# Side-chain swaps in an antibody Fv against a bacterial archease domain-containing protein

The target was an archease domain-containing protein from bacteria.

Target sequence: MEQSAPSWFRELDHTADTGIEVWAESLPELFERAAWGLFAILTDPDTVTPREAVSFELEAPDVQALLVRWLSELNYYHITKRWVFSRFEVQQLSERHLVAQAWGEPIDPARHTIYTEVKAITYHGLKLERRDGQWYARIIFDL

Starting Fv, with each chain numbered sequentially: VH: QVQLQESGPGLVKPSETLSLTCTVSGFDRDFDFFHWVRQAPGKGLEWLGVISGVGKTSYNTPFTSRLTISVDTSKNQFSLKLSSVTAADTAVYYCARGDDAAMAHWGQGTLVTVSS VL: EIVLTQSPDFQSVTPKEKVTITCRASQSAGKMLHWYQQKPDQSPKLLIKHVSTLQSGIPSRFSGSGSGTDFTLTINSLEAEDAATYYCQQNIKTPYTFGQGTKLEIK

Nothing here was measured experimentally; all structures and binding effects are computational predictions.

## CDR-H1 and the VL contacts around target His97

The first mutant, VH Asp30→His/VL His50→Ala, was predicted to impair binding. In CDR-H1, Asp30 had rested against target Leu27 and Trp135, hydrogen-bonding to the leucine's backbone and to the tryptophan, while His50 in CDR-L2 had leaned on target His97. The mutant could not be placed reliably, and neither swap could be blamed alone. The starting Fv remained the working design.

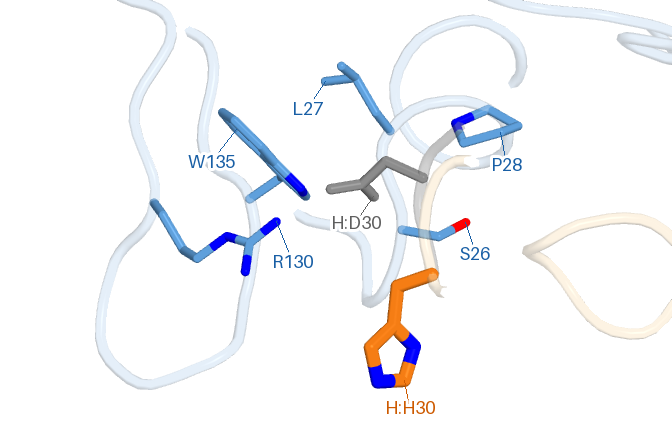
VH Asp30→His is overlaid on the earlier pose, with the old side chain gray, the new one orange, and target residues including Leu27 and Trp135 blue. Only one of the repeated predictions is pictured each time, with dashes for its possible hydrogen bonds; some don't hold up in repeat predictions, and the text doesn't count them.

With VL Met32→Leu, computed binding was essentially unchanged. Leucine kept this CDR-L1 position's contacts with target Glu57 and Val99 and also reached His97. One medium-sized hydrophobic side chain apparently served as well as the other, and methionine stayed.

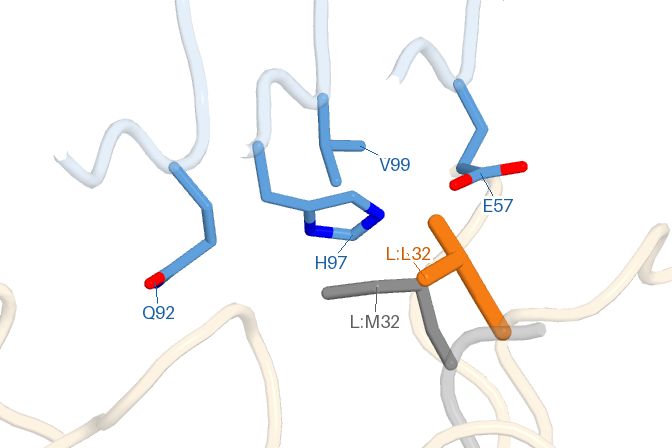
VL Met32→Leu is shown with target Glu57, His97 and Val99.

Predicted affinity fell with VH Arg29→Gln. The CDR-H1 arginine had formed a salt bridge with Glu25 in a target loop. The mutant's pose was uncertain, but glutamine is shorter and uncharged, so losing that pairing was a likely cause. Arginine was retained.

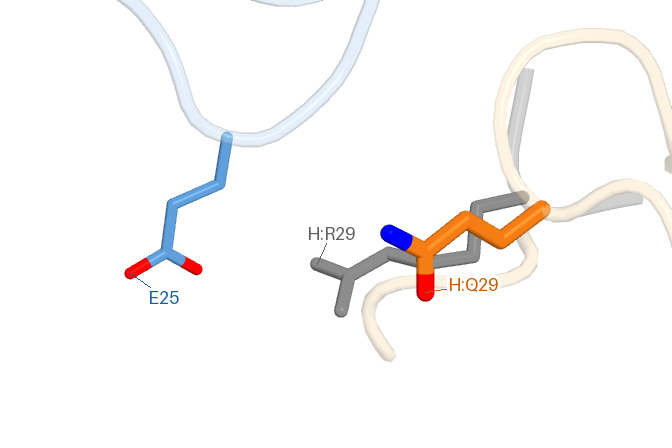
VH Arg29→Gln is shown beside target Glu25.

Next door, VH Asp30→Gly lowered predicted affinity and was dropped. No dependable pose emerged. Glycine has no side chain to take over aspartate's hydrogen bonds and packing at target Leu27 and Trp135, and it may also have loosened the loop.

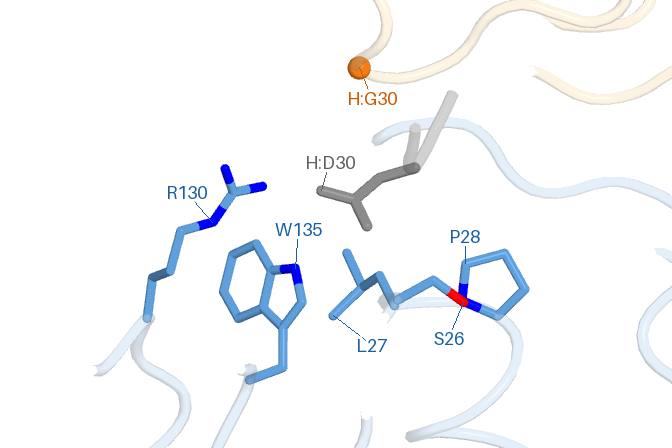
VH Asp30→Gly is overlaid on the earlier pose near target Leu27 and Trp135.

VH Phe33→Tyr was predicted to improve binding and entered the working design. This CDR-H1 phenylalanine had lain against Gln91 and Gln92 on a target strand. Tyrosine kept the Gln92 contact and, in place of the Gln91 packing, made a hydrogen bond to the backbone of target Leu93. The added hydroxyl probably explained the gain, giving the ring a polar anchor on the strand.

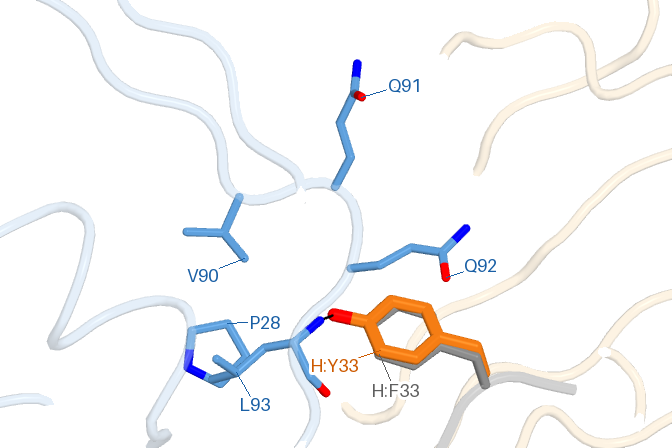
VH Phe33→Tyr is shown with target Gln91, Gln92 and Leu93.

## CDR-L3, CDR-H3 and their neighbouring loops

Computed binding went down sharply with VL Asn91→Ser, which was set aside. From CDR-L3, the asparagine had hydrogen-bonded to target Gln92. Serine is also polar but may have been too short to reach, although the mutant gave no trustworthy pose in which to check.

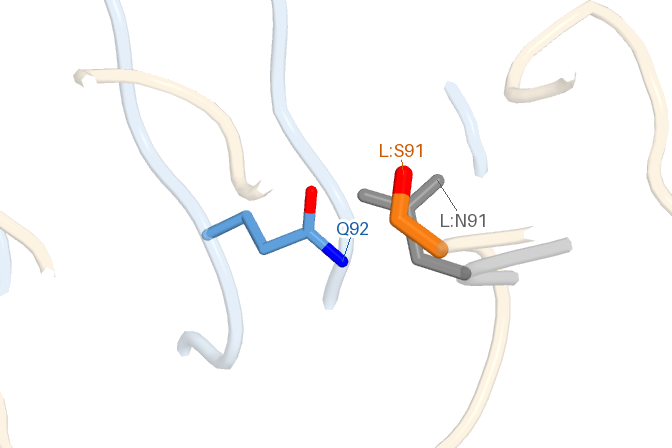
VL Asn91→Ser is shown beside target Gln92.

For VH Asp100→Ser/VL His50→Asn, predicted affinity was much lower. Asp100 in CDR-H3 had nestled against target Ser94 and His97 and hydrogen-bonded to both, while VL His50 had touched the same histidine. The mutant's placement was unresolved. Disturbing this patch from both chains plausibly caused the loss, but each swap's share was unknown, and neither was kept.

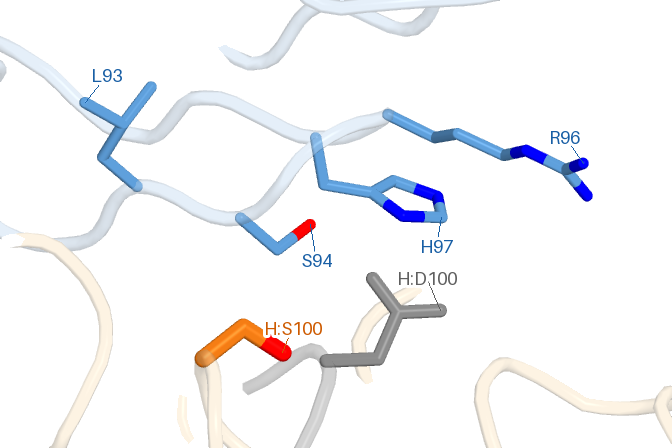
VH Asp100→Ser is shown with target Ser94, Arg96 and His97.

VH Lys56→Arg left predicted affinity about where it was. In the working design, this CDR-H2 lysine only grazed target Glu32, Glu89 and Val90, whereas arginine formed a salt bridge with Glu32. Exposed charge pairs often do little more than repay the cost of shedding water, which may have been the case here. Lysine stayed.

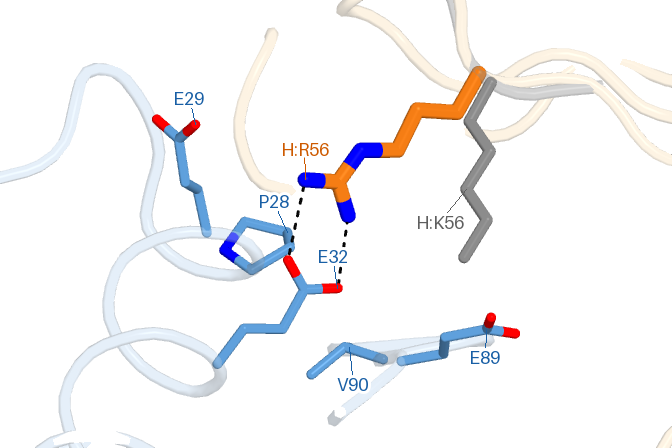
VH Lys56→Arg is shown with target Glu32, Glu89 and Val90.

The mutant VL Lys31→Arg/VL Ile92→Lys was predicted to impair binding severely and was discarded. Lys31 in CDR-L1 had just brushed target Glu57, and Ile92 in CDR-L3 had sat against it. The new contacts could not be modelled with confidence. A nearby positive charge may have been a poor substitute for isoleucine's branched nonpolar surface, though the swaps were not tested separately.

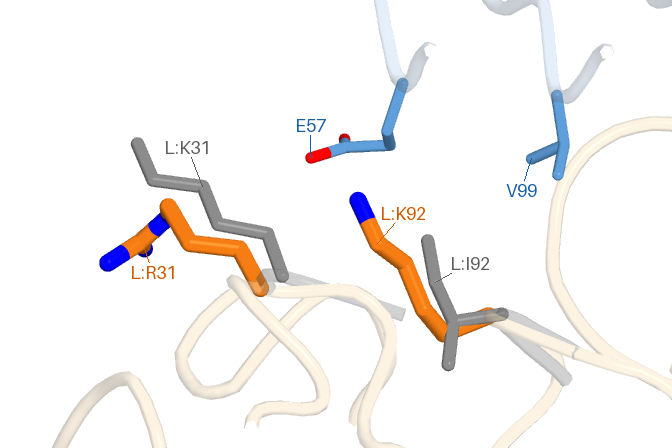
VL Lys31→Arg/VL Ile92→Lys is overlaid on the earlier pose near target Glu57 and Val99.

Predicted affinity rose markedly with VH Gly98→Asn, which joined Tyr33 in the working design. The CDR-H3 glycine had made no consistent target contact, and asparagine only skimmed target Gln92. Further along the loop, VH Ala101 came to rest on target His97, while VH Asp100 lost its hydrogen bond to target Ser94. These contacts did not explain so large a gain; replacing a flexible glycine may have steadied the loop.

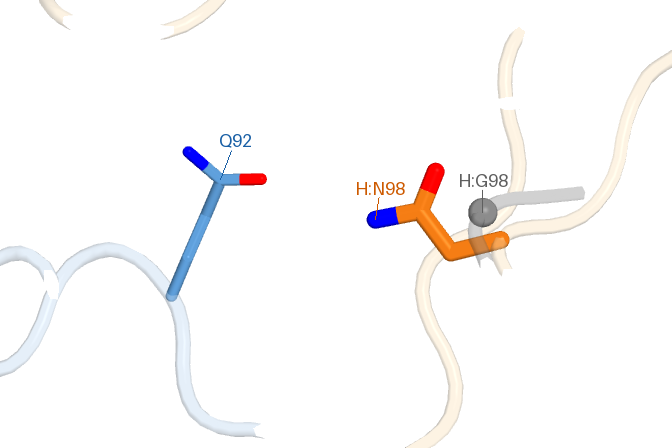
VH Gly98→Asn is shown beside target Gln92.

## CDR-H1 at target Glu25, Leu27 and Trp135

With VH Asp30→Phe, computed binding went down steeply, and the swap was rejected. The ring contacted target Leu27, Arg130 and Trp135 but lacked aspartate's hydrogen bonds. Elsewhere, VH Ala101 came away from target His97, and VL Tyr96 lost its hydrogen bond to target Gln92. Extra bulk apparently could not make up for the missing polar contacts.

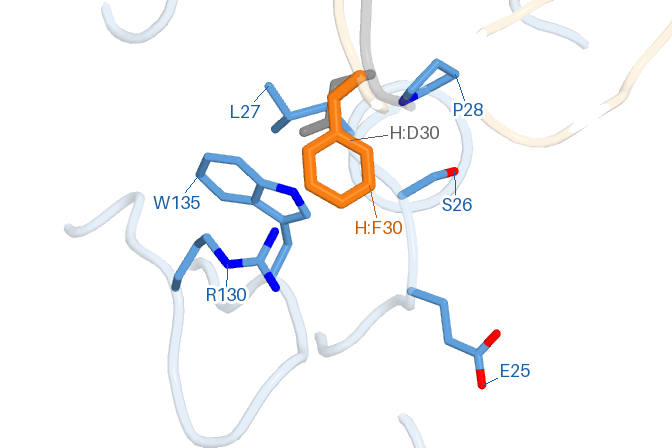
VH Asp30→Phe is shown with target Leu27, Arg130 and Trp135.

VH Asp30→Leu gave a much lower predicted affinity, so aspartate stayed. Leucine is branched much like aspartate and still lay against target Leu27 and Trp135, but without the hydrogen bonds. VH Phe31 gained a contact with target Val63, while VH Ala101 again left target His97. Together with the glycine and phenylalanine results, this suggested that the site depended on hydrogen bonding more than on being filled.

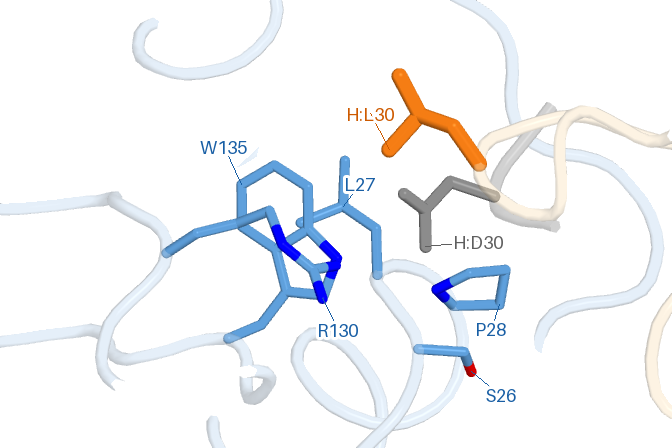
VH Asp30→Leu is shown with target Leu27 and Trp135.

For VH Arg29→His/VH Asp30→Leu, predicted affinity fell far below that of the working design, which was kept. Histidine gave up the salt bridge to target Glu25 and found no lasting partner. Leucine retained only the packing against target Trp135, and VH Ala101 lost touch with target His97. Since the leucine swap alone had been very costly, histidine's contribution was unclear.

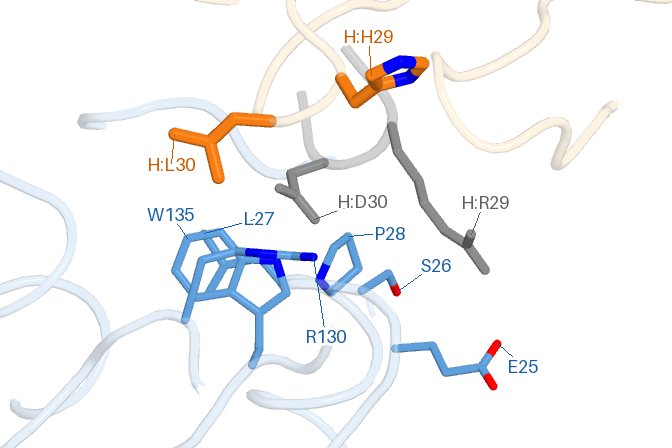
VH Arg29→His/VH Asp30→Leu is shown with target Glu25, Leu27 and Trp135.

## CDR-L1, CDR-H2 and CDR-H3

VL Gly30→Lys/VL Met32→Tyr was predicted to impair binding and was not carried forward. Where glycine had scarcely reached target Glu57, lysine lay along it and formed a salt bridge. Tyrosine preserved methionine's contacts with target Glu57 and Val99. However, VL Lys31 lost its backbone hydrogen bond to target Glu57, VL Ile92 its contact with target Val99, and VL Tyr96 its hydrogen bond to target Gln92. The bulkier CDR-L1 may have displaced its neighbours.

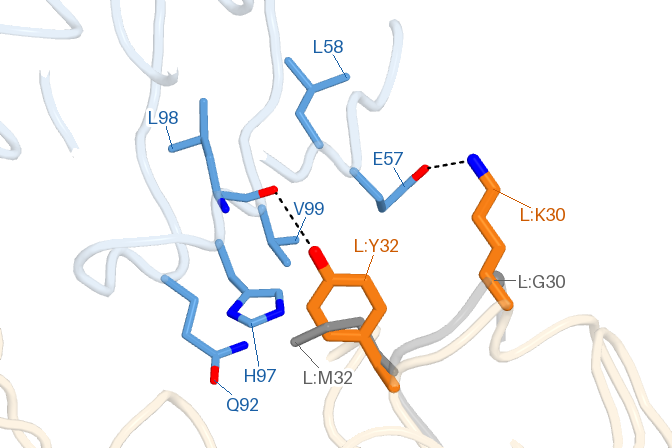
VL Gly30→Lys/VL Met32→Tyr is shown with target Glu57, Gln92 and Val99.

With VH Val54→Gln/VH Ala101→Leu, computed binding went up, and both swaps entered the working design. In CDR-H2, valine had made only glancing contact with target Ser26, whereas glutamine settled against Ser26 and Pro28. In CDR-H3, leucine extended alanine's contact with target His97 across Gln92, Leu93 and Ser94, and VH Asp100 regained its hydrogen bond to target Ser94. Both longer side chains seemed to fill spare room, but neither could be credited alone.

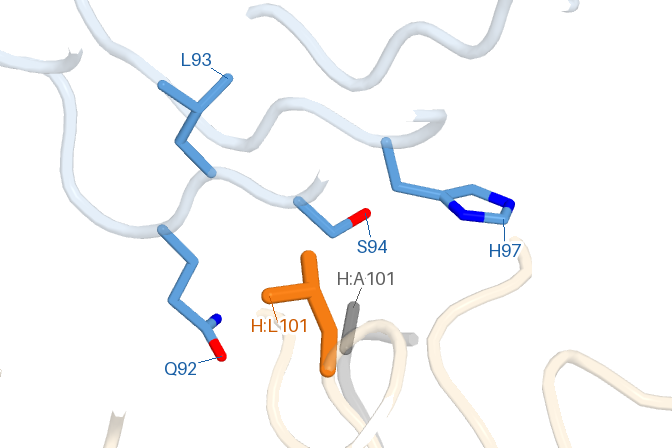
VH Ala101→Leu is shown with target Gln92, Leu93, Ser94 and His97.

## The whole interface

The best design overall carried VH Phe33→Tyr/Val54→Gln/Gly98→Asn/Ala101→Leu. Its predicted affinity was much higher than that of the starting Fv, and its interface was modelled with confidence.

Final Fv: VH: QVQLQESGPGLVKPSETLSLTCTVSGFDRDFDYFHWVRQAPGKGLEWLGVISGQGKTSYNTPFTSRLTISVDTSKNQFSLKLSSVTAADTAVYYCARNDDLAMAHWGQGTLVTVSS VL: EIVLTQSPDFQSVTPKEKVTITCRASQSAGKMLHWYQQKPDQSPKLLIKHVSTLQSGIPSRFSGSGSGTDFTLTINSLEAEDAATYYCQQNIKTPYTFGQGTKLEIK

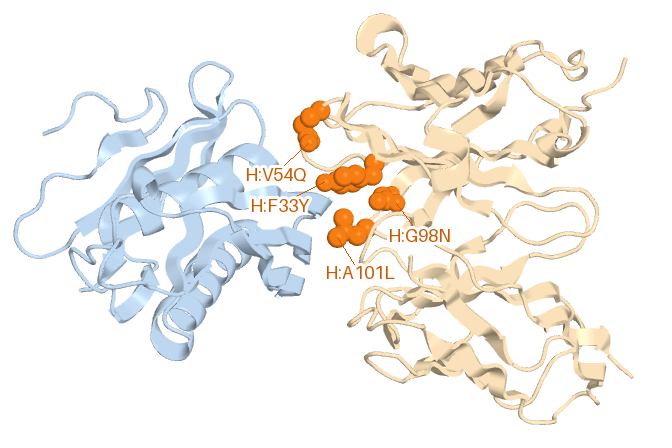
The final complex is shown with the target pale blue, the binder pale orange, and side chains that differ from the start as orange spheres.

Along target residues Gln92 to His97, the predictions favored hydrogen bonds combined with close packing. VH Tyr33 bonded to the target backbone, VL Asn91 and Tyr96 to target Gln92, and VH Asp100 to target Ser94 and His97, with a salt bridge to Arg96. VH Phe31, VH Leu101 and VL His50 supplied packing, and asparagine was strongly preferred to glycine at VH 98 despite little direct contact.

Around target Glu25, Leu27 and Trp135, they favored a long positive side chain at VH 29 and the small hydrogen-bond acceptor aspartate at VH 30. Glutamine at VH 54 was supported only as a pair with leucine at VH 101. Near target Glu57 and Val99, either methionine or leucine suited VL 32, alongside isoleucine at VL 92.

The predictions argued against putting glycine or a hydrophobic residue at VH 30, removing the charge at VH 29, shortening VL Asn91, or replacing VH Asp100 and VL His50 together. Mutants that added a salt bridge to target Glu32 or Glu57 brought no computed gain, so a new charge pair was no reason to give up existing hydrogen bonds or packing.